User: The target is a DUF302 domain-containing protein from an unclassified Helicobacter, possibly just one domain of it.

Target sequence: MRMLKALIIGLFIWQGMAMANDFTPKYDLLVKKSNKSFEDTYNALVNFLKAKDIPIFADIDHKQNAVDVKLELNPTRVVIFGNPKVGTFLMQDNQEIAFELPLRMSIWQDSKGQVFVAVNDMKKLQKIYNLKNQKVVDNISTFLTNLVNEVTK

Starting binder: QKYVSKEMRDLIYYIARNSKNYTKKDMKELEKSLPIAEREELYLIFMEVGVKQGDAFMFYKYFGP

The two are predicted to dock like this:
């Protein structure tokens, strides 16, 4: 009976890990492919942040910036957002993490037309900055993962 | 001296676990009434309970800036 429960739990974990493996670690980021167009991905992000009363501190259209100086770039956008009621706890642990805040999502379309998003890898930031407030790190990590899933589905 | 009594911490856990019984306005009033140590505990407990309940957005639903 214990072996059967272990098999069922193992299959469930494997299926969850397969969905989680849609996130690709790159540099100090987590990257995921979007099932939406570039515009729909961007609109989903902005609409979700506004619906949750999460301030947008910056919205940087890198493609438009490139066009403005007569250079070419595929669609590329960065949205910088946050809540100081959360970020303050991280800086209480290590003030140097302020360099990484506020959090952000980048959205881009590659030369094959595929759309991707990237967010901060909070596990990596925790290690780099020796963050000790596990409640906050867990919350931010789960928040970013779920935000990407909502935006890219 | 910034500490939070067990009674206050237990109350905050109860509120967080029953958060759907409260409005955003209720949480704003609670937030304003608490001194800094208890307000910090309020935020931390809502983050913890949200994660444990599989609701990663619970904190943000009530405690926007």
């Amino acid at each position: 009976m214990r072996m059967l429960k272990a098999l069922i739990i193992g299959l469930f974990i494997w299926q969850g890990m397969a969905m989680a493996n849609d996130f690709t670690p790159k540099y100090d980021l987590l990257v995921k492919k979007s099932n939406k167009s570039f515009e729909d991905t961007y609109n989903a992000l902005v609409n979700f942040l506004k619906a949750k009363d999460i301030p947008i501190f910056a919205d940087i259209d890198h493609k438009q910036n490139a066009v403005d100086v007569k250079l070419e770039l595929n669609p590329t956008r960065v949205v910088i957002f946050g809540n100081p009621k959360v970020g303050t706890f991280l800086m209480q642990d290590n003030q140097e993490i302020a360099f990484e805040l506020p959090l952000r999502m980048s959205i881009w379309q590659d030369s094959k037309g595929q759309v991707f998003v990237a967010v901060n890898d909070m596990k990596k930031l925790q290690k780099i900055y020796n963050l000790k407030n596990q409640k906050v790190v867990d919350n931010i990590s789960t928040f970013l993962t779920n935000l990407v899933n909502e935006v890219t589905k | 001296q910034k500490y939070v009594s067990k009674e206050m911490r237990d109350l905050i856990y109860y509120i967080a676990r029953n958060s759907k019984n409260y409005t955003k306005k209720d949480m704003k009033e609670l937030e304003k009434s608490l001194p800094i140590a208890e307000r910090e505990e309020l935020y931390l407990i809502f983050m913890e309970v949200g994660v444990k309940q599989g609701d990663a957005f619970m904190f943000y639903k009530y405690f926007g800036p």

All structures and binding effects here are computed estimates, untested by experiment.

Tell me plainly whether M47F helps or harms binding.

Advisor: It is predicted to harm it. Met47, on the binder's third helix, lies against the target's Val86, Phe89, Val136 and Asn139. With phenylalanine there, the mutant has no reliably modeled placement. A rigid ring may not fit where a flexible chain does. The starting design remains the running best.

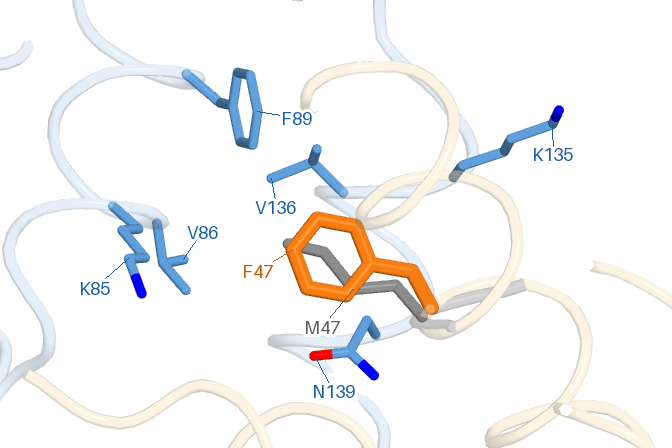
M47F near target Val86, Phe89, Val136 and Asn139, with the old side chain gray, the new one orange and target residues blue. Only one of the repeated predictions is pictured each time, with dashes for its possible hydrogen bonds; some don't hold up in repeat predictions, and the text doesn't count them.

User: Classify the effect of M47L+A56P+G64S on binding as increased, decreased or unchanged.

Advisor: Greatly increased, by prediction, so this becomes the running best. Leu47 keeps target Val86 and Asn139, gives up Phe89 and Val136, and adds a backbone hydrogen bond to Asn139. In the loop before the fourth helix, Pro56 retains alanine's contacts with target Thr142 and Asn146, reaches Phe143, and gains a backbone hydrogen bond with Asn139. Ser64 preserves glycine's backbone bond to target Lys85, which the binder's Phe59 now also touches. Proline may stiffen the loop usefully, but no single swap can take the credit.

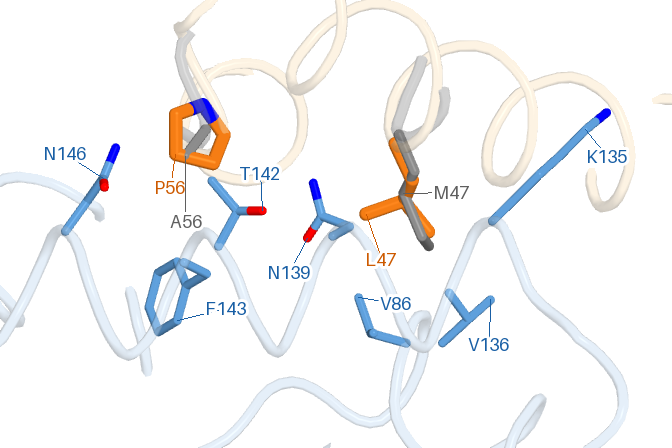
M47L and A56P with target Val86, Asn139, Thr142, Phe143 and Asn146.

User: What does P56I do to the strength of the complex?

Advisor: It is predicted to weaken it sharply, and is dropped. Pro56 nestles against target Thr142, Phe143 and Asn146, whereas the isoleucine mutant cannot be positioned with confidence. Since alanine also docks here, the site probably prefers a compact residue to a bulky, branched one.

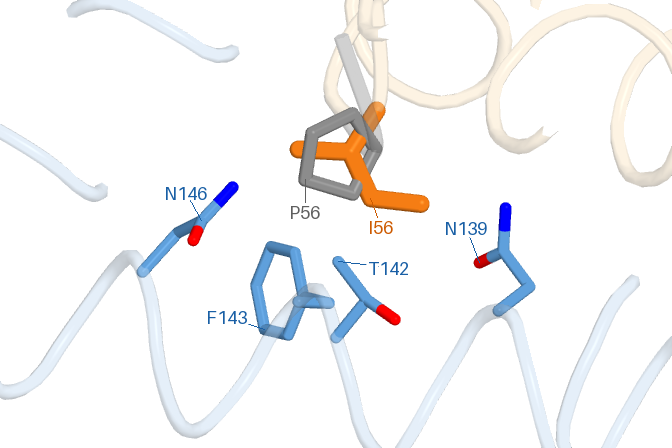
P56I beside target Asn139, Thr142, Phe143 and Asn146.

User: Is P35N an upgrade?

Advisor: No, more of a sidegrade in the predictions, and Pro35 stays. Neither residue in this binder loop makes lasting contact with the target. Elsewhere, the binder's Tyr60 loses touch with target Val86, at no evident cost.

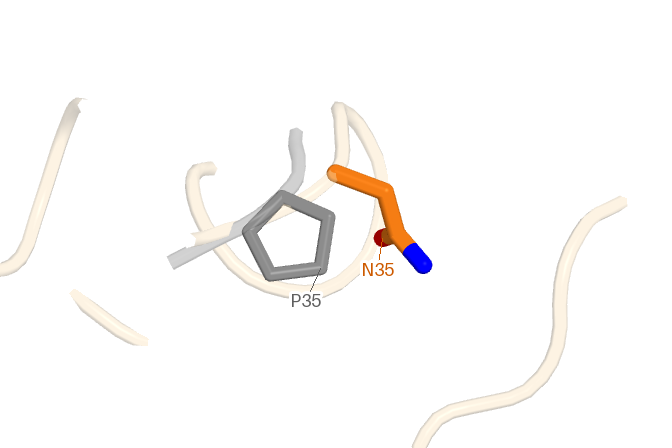
P35N, with no target residue close enough to draw.

User: Does the L44V mutant bind less well than the running best?

Advisor: No, it is expected to bind about as well. Leu44, on the binder's third helix, rests against target Phe89. The shorter valine keeps that hydrophobic contact and also touches Lys135, without a clear benefit. The running best keeps leucine.

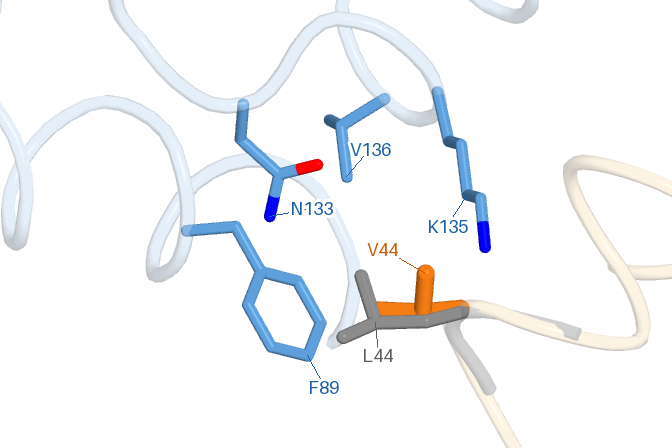
L44V beside target Phe89 and Lys135.

User: Does Y43V+P56Q+S64W help or harm binding?

Advisor: It harms predicted binding severely, and is discarded. In the running best, Tyr43 covers target Lys85 and Phe89, Pro56 sits by Thr142 and Phe143, and Ser64 makes a backbone bond to Lys85. The mutant has no trustworthy docking, so its contacts are unknown. Losing tyrosine's broad ring or enlarging either loop residue could be responsible.

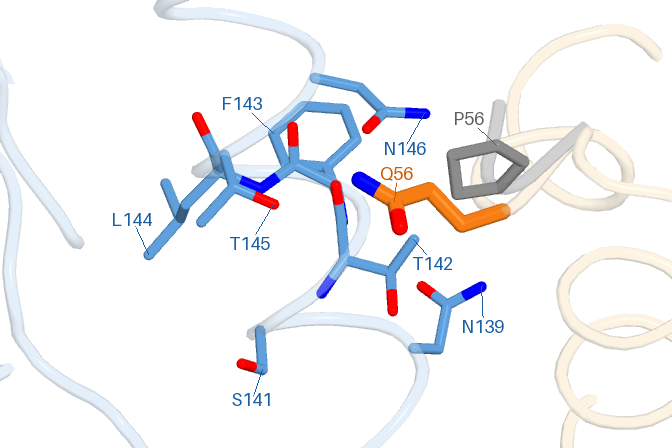
P56Q near target Asn139, Thr142, Phe143 and Asn146, with the mutant laid onto the earlier design's pose.

User: Is binding increased, decreased or unchanged with A37P?

Advisor: Essentially unchanged, as modeled, so Ala37 stays. Neither residue engages the target. Proline often disrupts helices, but this position is near the start of the binder's third helix, where it is usually easier to accommodate.

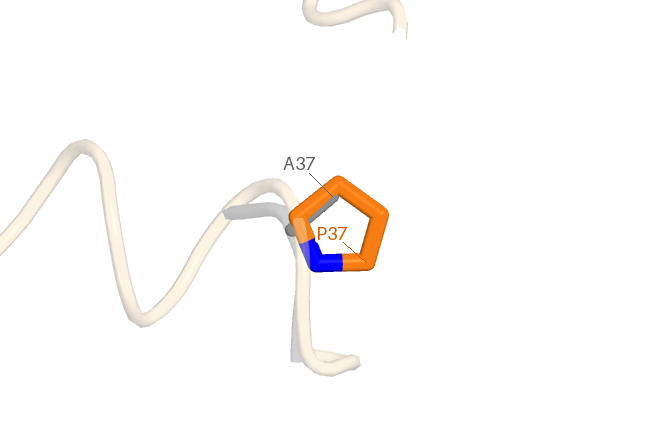
A37P, with no target residue in drawing range.

User: What does E48T+F57H+F63W do to the strength of the complex?

Advisor: It greatly weakens the modeled complex, and none of it is kept. The binder's Glu48 forms a salt bridge with target Lys135, Phe57 lies among target Phe48, Lys52, Phe143, Asn146 and Leu147, and Phe63 makes a backbone hydrogen bond to Asn83. No dependable arrangement emerges for the mutant. It removes a charge pair, puts a polar ring in a largely hydrophobic pocket and enlarges a loop residue, and these effects cannot be separated.

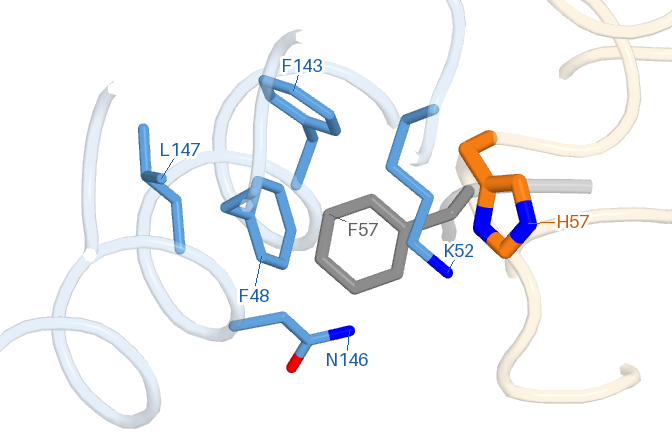
F57H among target Phe48, Lys52, Phe143, Asn146 and Leu147.

User: Is M27I an upgrade?

Advisor: Yes, a predicted upgrade, and the new running best. Neither methionine nor isoleucine at this spot on the binder's second helix holds a contact with the target, but the binder's Tyr13 gains a hydrogen bond to target Lys135. Isoleucine may adjust how the binder's helices sit together, though that is only an inference.

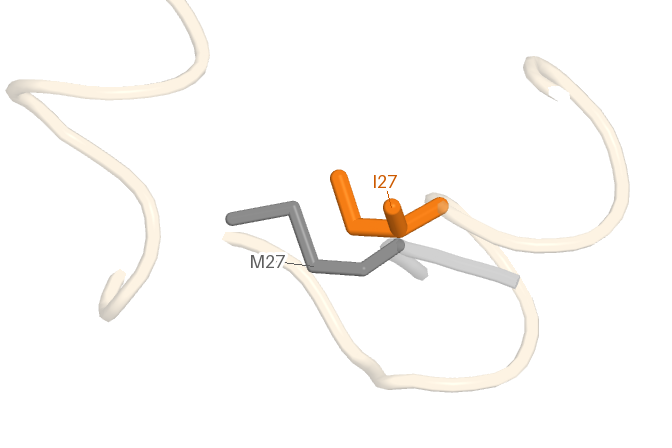
M27I, with no target residue near enough to show.

User: Does the S19A mutant bind less well than the running best?

Advisor: No, about as well by prediction, and Ser19 stays. Alanine generally suits a helix, but neither residue at this position on the binder's first helix engages the target.

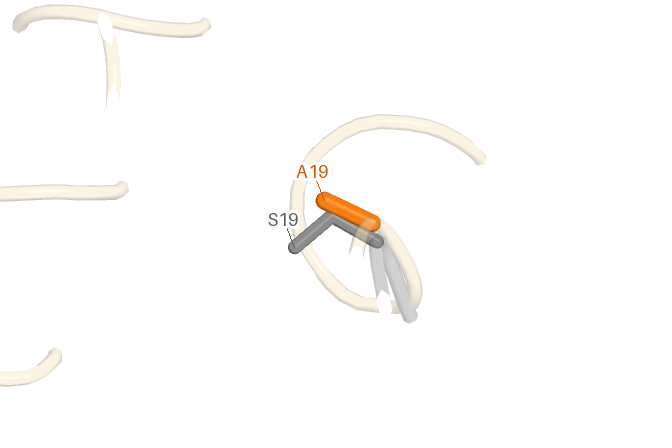
S19A, with no target residue close enough to draw.

User: Tell me plainly whether F57L helps or harms binding.

Advisor: It harms it greatly in the predictions, so Phe57 stays. Leucine, on the binder's fourth helix, still touches target Phe48 and Phe143 but loses Lys52, Asn146 and Leu147. The binder's Pro56 also slips off Phe143 and Asn146, its Tyr60 leaves Asn83, and its Lys28 comes near the like-charged target Lys85. Hydrophobicity alone seems insufficient: the broad ring probably fills the pocket and keeps its neighbors seated.

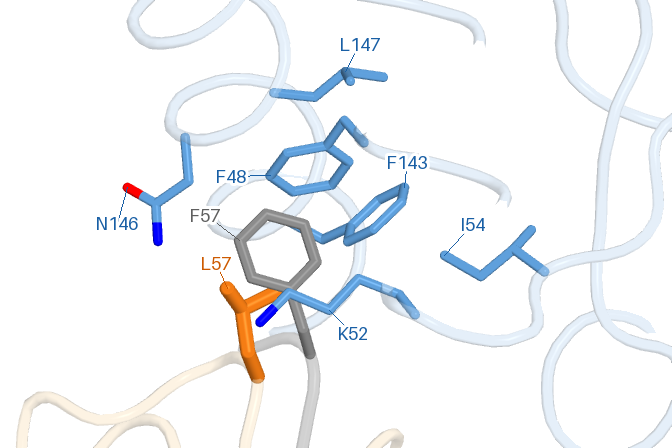
F57L among target Phe48, Lys52, Phe143, Asn146 and Leu147.

User: Classify the effect of S19A+E40Q+F57D on binding.

Advisor: Strongly decreased, as computed, and the running best stands. Ala19 remains clear of the target, and Gln40 keeps glutamate's contact with target Phe89 and hydrogen bond to Gln92. Asp57 still touches Phe143 and gains a salt bridge with Lys52 and a hydrogen bond to Asn146, but loses Phe48 and Leu147. The binder's Tyr13 also lets go of Lys135, and its Pro56 of Asn146. Aspartate is the likeliest cause, though not isolated here: new polar bonds apparently cannot replace a buried ring.

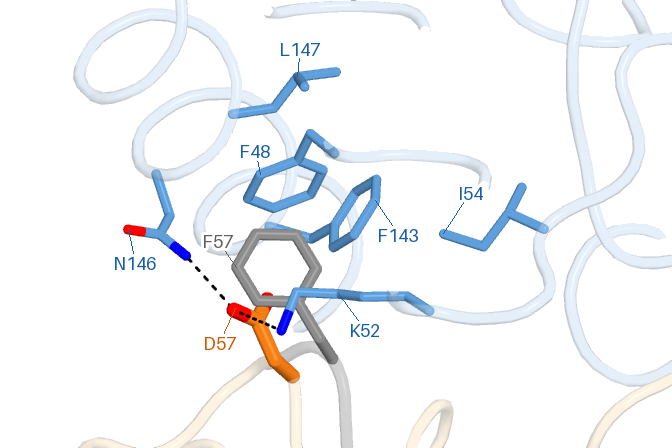
F57D among target Phe48, Lys52, Phe143, Asn146 and Leu147.

User: What does L44V do to the strength of the complex now that the binder carries Ile27?

Advisor: It is predicted to strengthen it, giving a new running best. As before, valine keeps leucine's contact with target Phe89 and adds Lys135. The binder's Tyr13 now bonds to that same lysine, so the background may matter, but the contacts do not explain why the swap was neutral earlier.

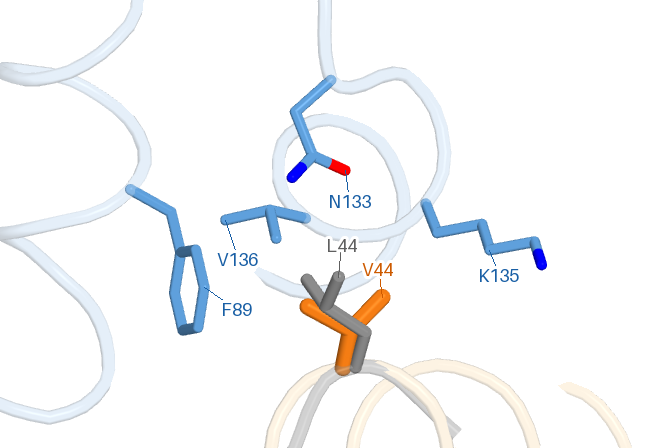
L44V with target Phe89, Asn133, Lys135 and Val136.

User: Is F63S an upgrade?

Advisor: No, a large predicted downgrade, so Phe63 stays. Its hydrogen bond to target Asn83 runs through the backbone, which serine could also supply, yet the mutant's position on the target becomes uncertain. That contact does not account for the loss. The ring may support the binder's own C-terminal loop.

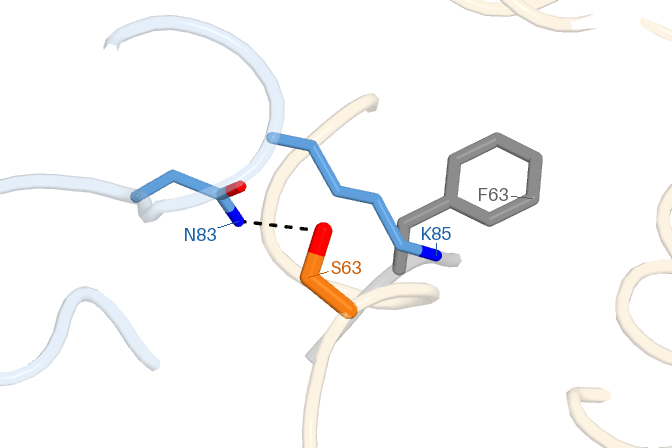
F63S beside target Asn83 and Lys85.

User: Does the L11E mutant bind less well than the running best?

Advisor: No, predicted binding is about the same, and Leu11 stays. This position on the binder's first helix has no persistent target contact with either residue, which probably explains why a charge is tolerated.

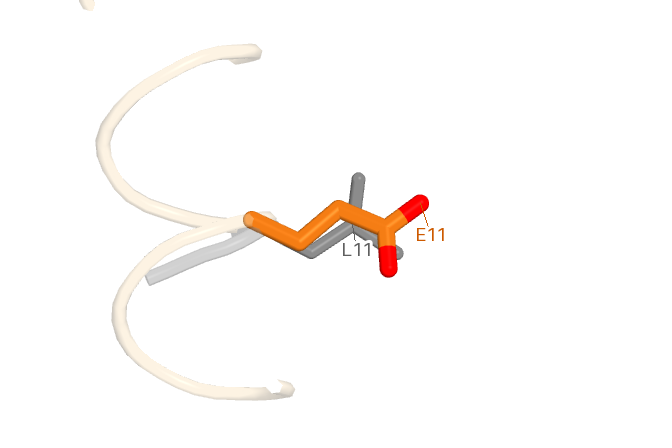
L11E, with no target residue in drawing range.

User: Does V44A+L47F+F59M help or harm binding?

Advisor: It is predicted to harm it badly, and is set aside. The binder's Val44 touches target Phe89 and Lys135, Leu47 meets Val86 and Asn139, and Phe59 leans on Lys85 and Val86. The mutant finds no convincing placement. Phenylalanine at 47 was also unfavorable alone, but the smaller Ala44 and the lost ring at 59 may contribute.

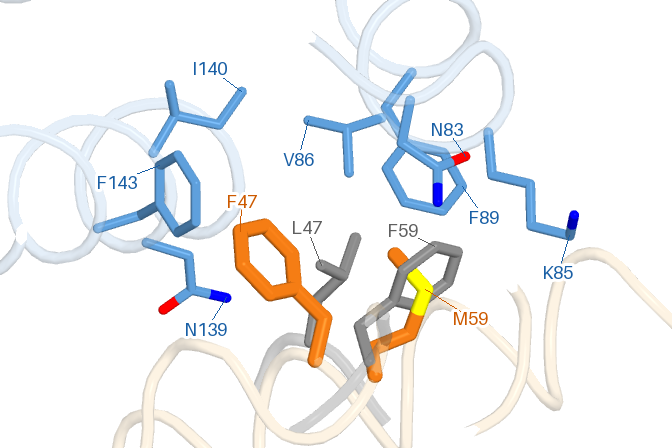
L47F and F59M near target Lys85, Val86, Phe89, Asn139 and Phe143.

User: Which design is best overall, and what does this target want from a binder?

Advisor: The best carries M27I+L44V+M47L+A56P+G64S. It is predicted to bind far better than the start, with a confidently modeled interface.

Final binder: QKYVSKEMRDLIYYIARNSKNYTKKDIKELEKSLPIAEREELYVIFLEVGVKQGDPFMFYKYFSP

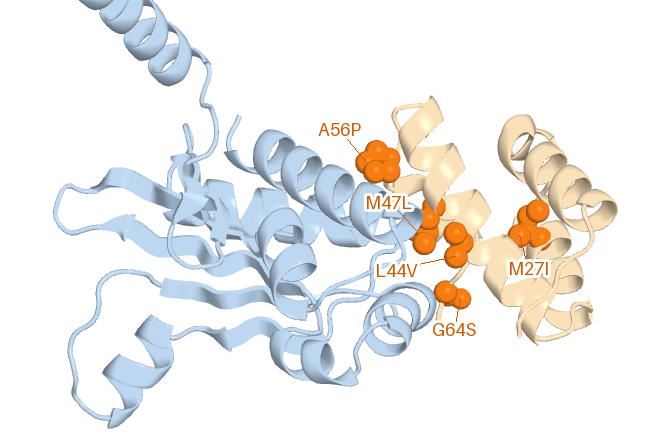
The final complex, with the target pale blue, the binder pale orange and side chains that differ from the start as orange spheres.

The predictions favor phenylalanine at binder position 57, filling the pocket around target Phe48, Phe143 and Leu147, and a compact residue at 56, proline in the best design. They favor aliphatic side chains at 44 and 47, valine against target Phe89 and Lys135 and leucine against Val86 and Asn139. Phe63 and Ile27 are preferred too, perhaps for shaping the binder itself.

The best design also keeps aromatic Tyr43, Phe59 and Tyr60 along the target's Asn83 to Phe89 stretch, and a small Ser64 bonded to Lys85. Binder Glu31 and Glu48 pair with target Lys85 and Lys135, while Glu40 and Tyr13 hydrogen bond to Gln92 and Lys135. None of these is varied alone, so their individual importance is less certain.

The predictions argue against phenylalanine at 47, bulk at 56, a smaller or polar residue at 57, and serine at 63. The swaps tried away from the interface at 11, 19, 35 and 37 make little predicted difference.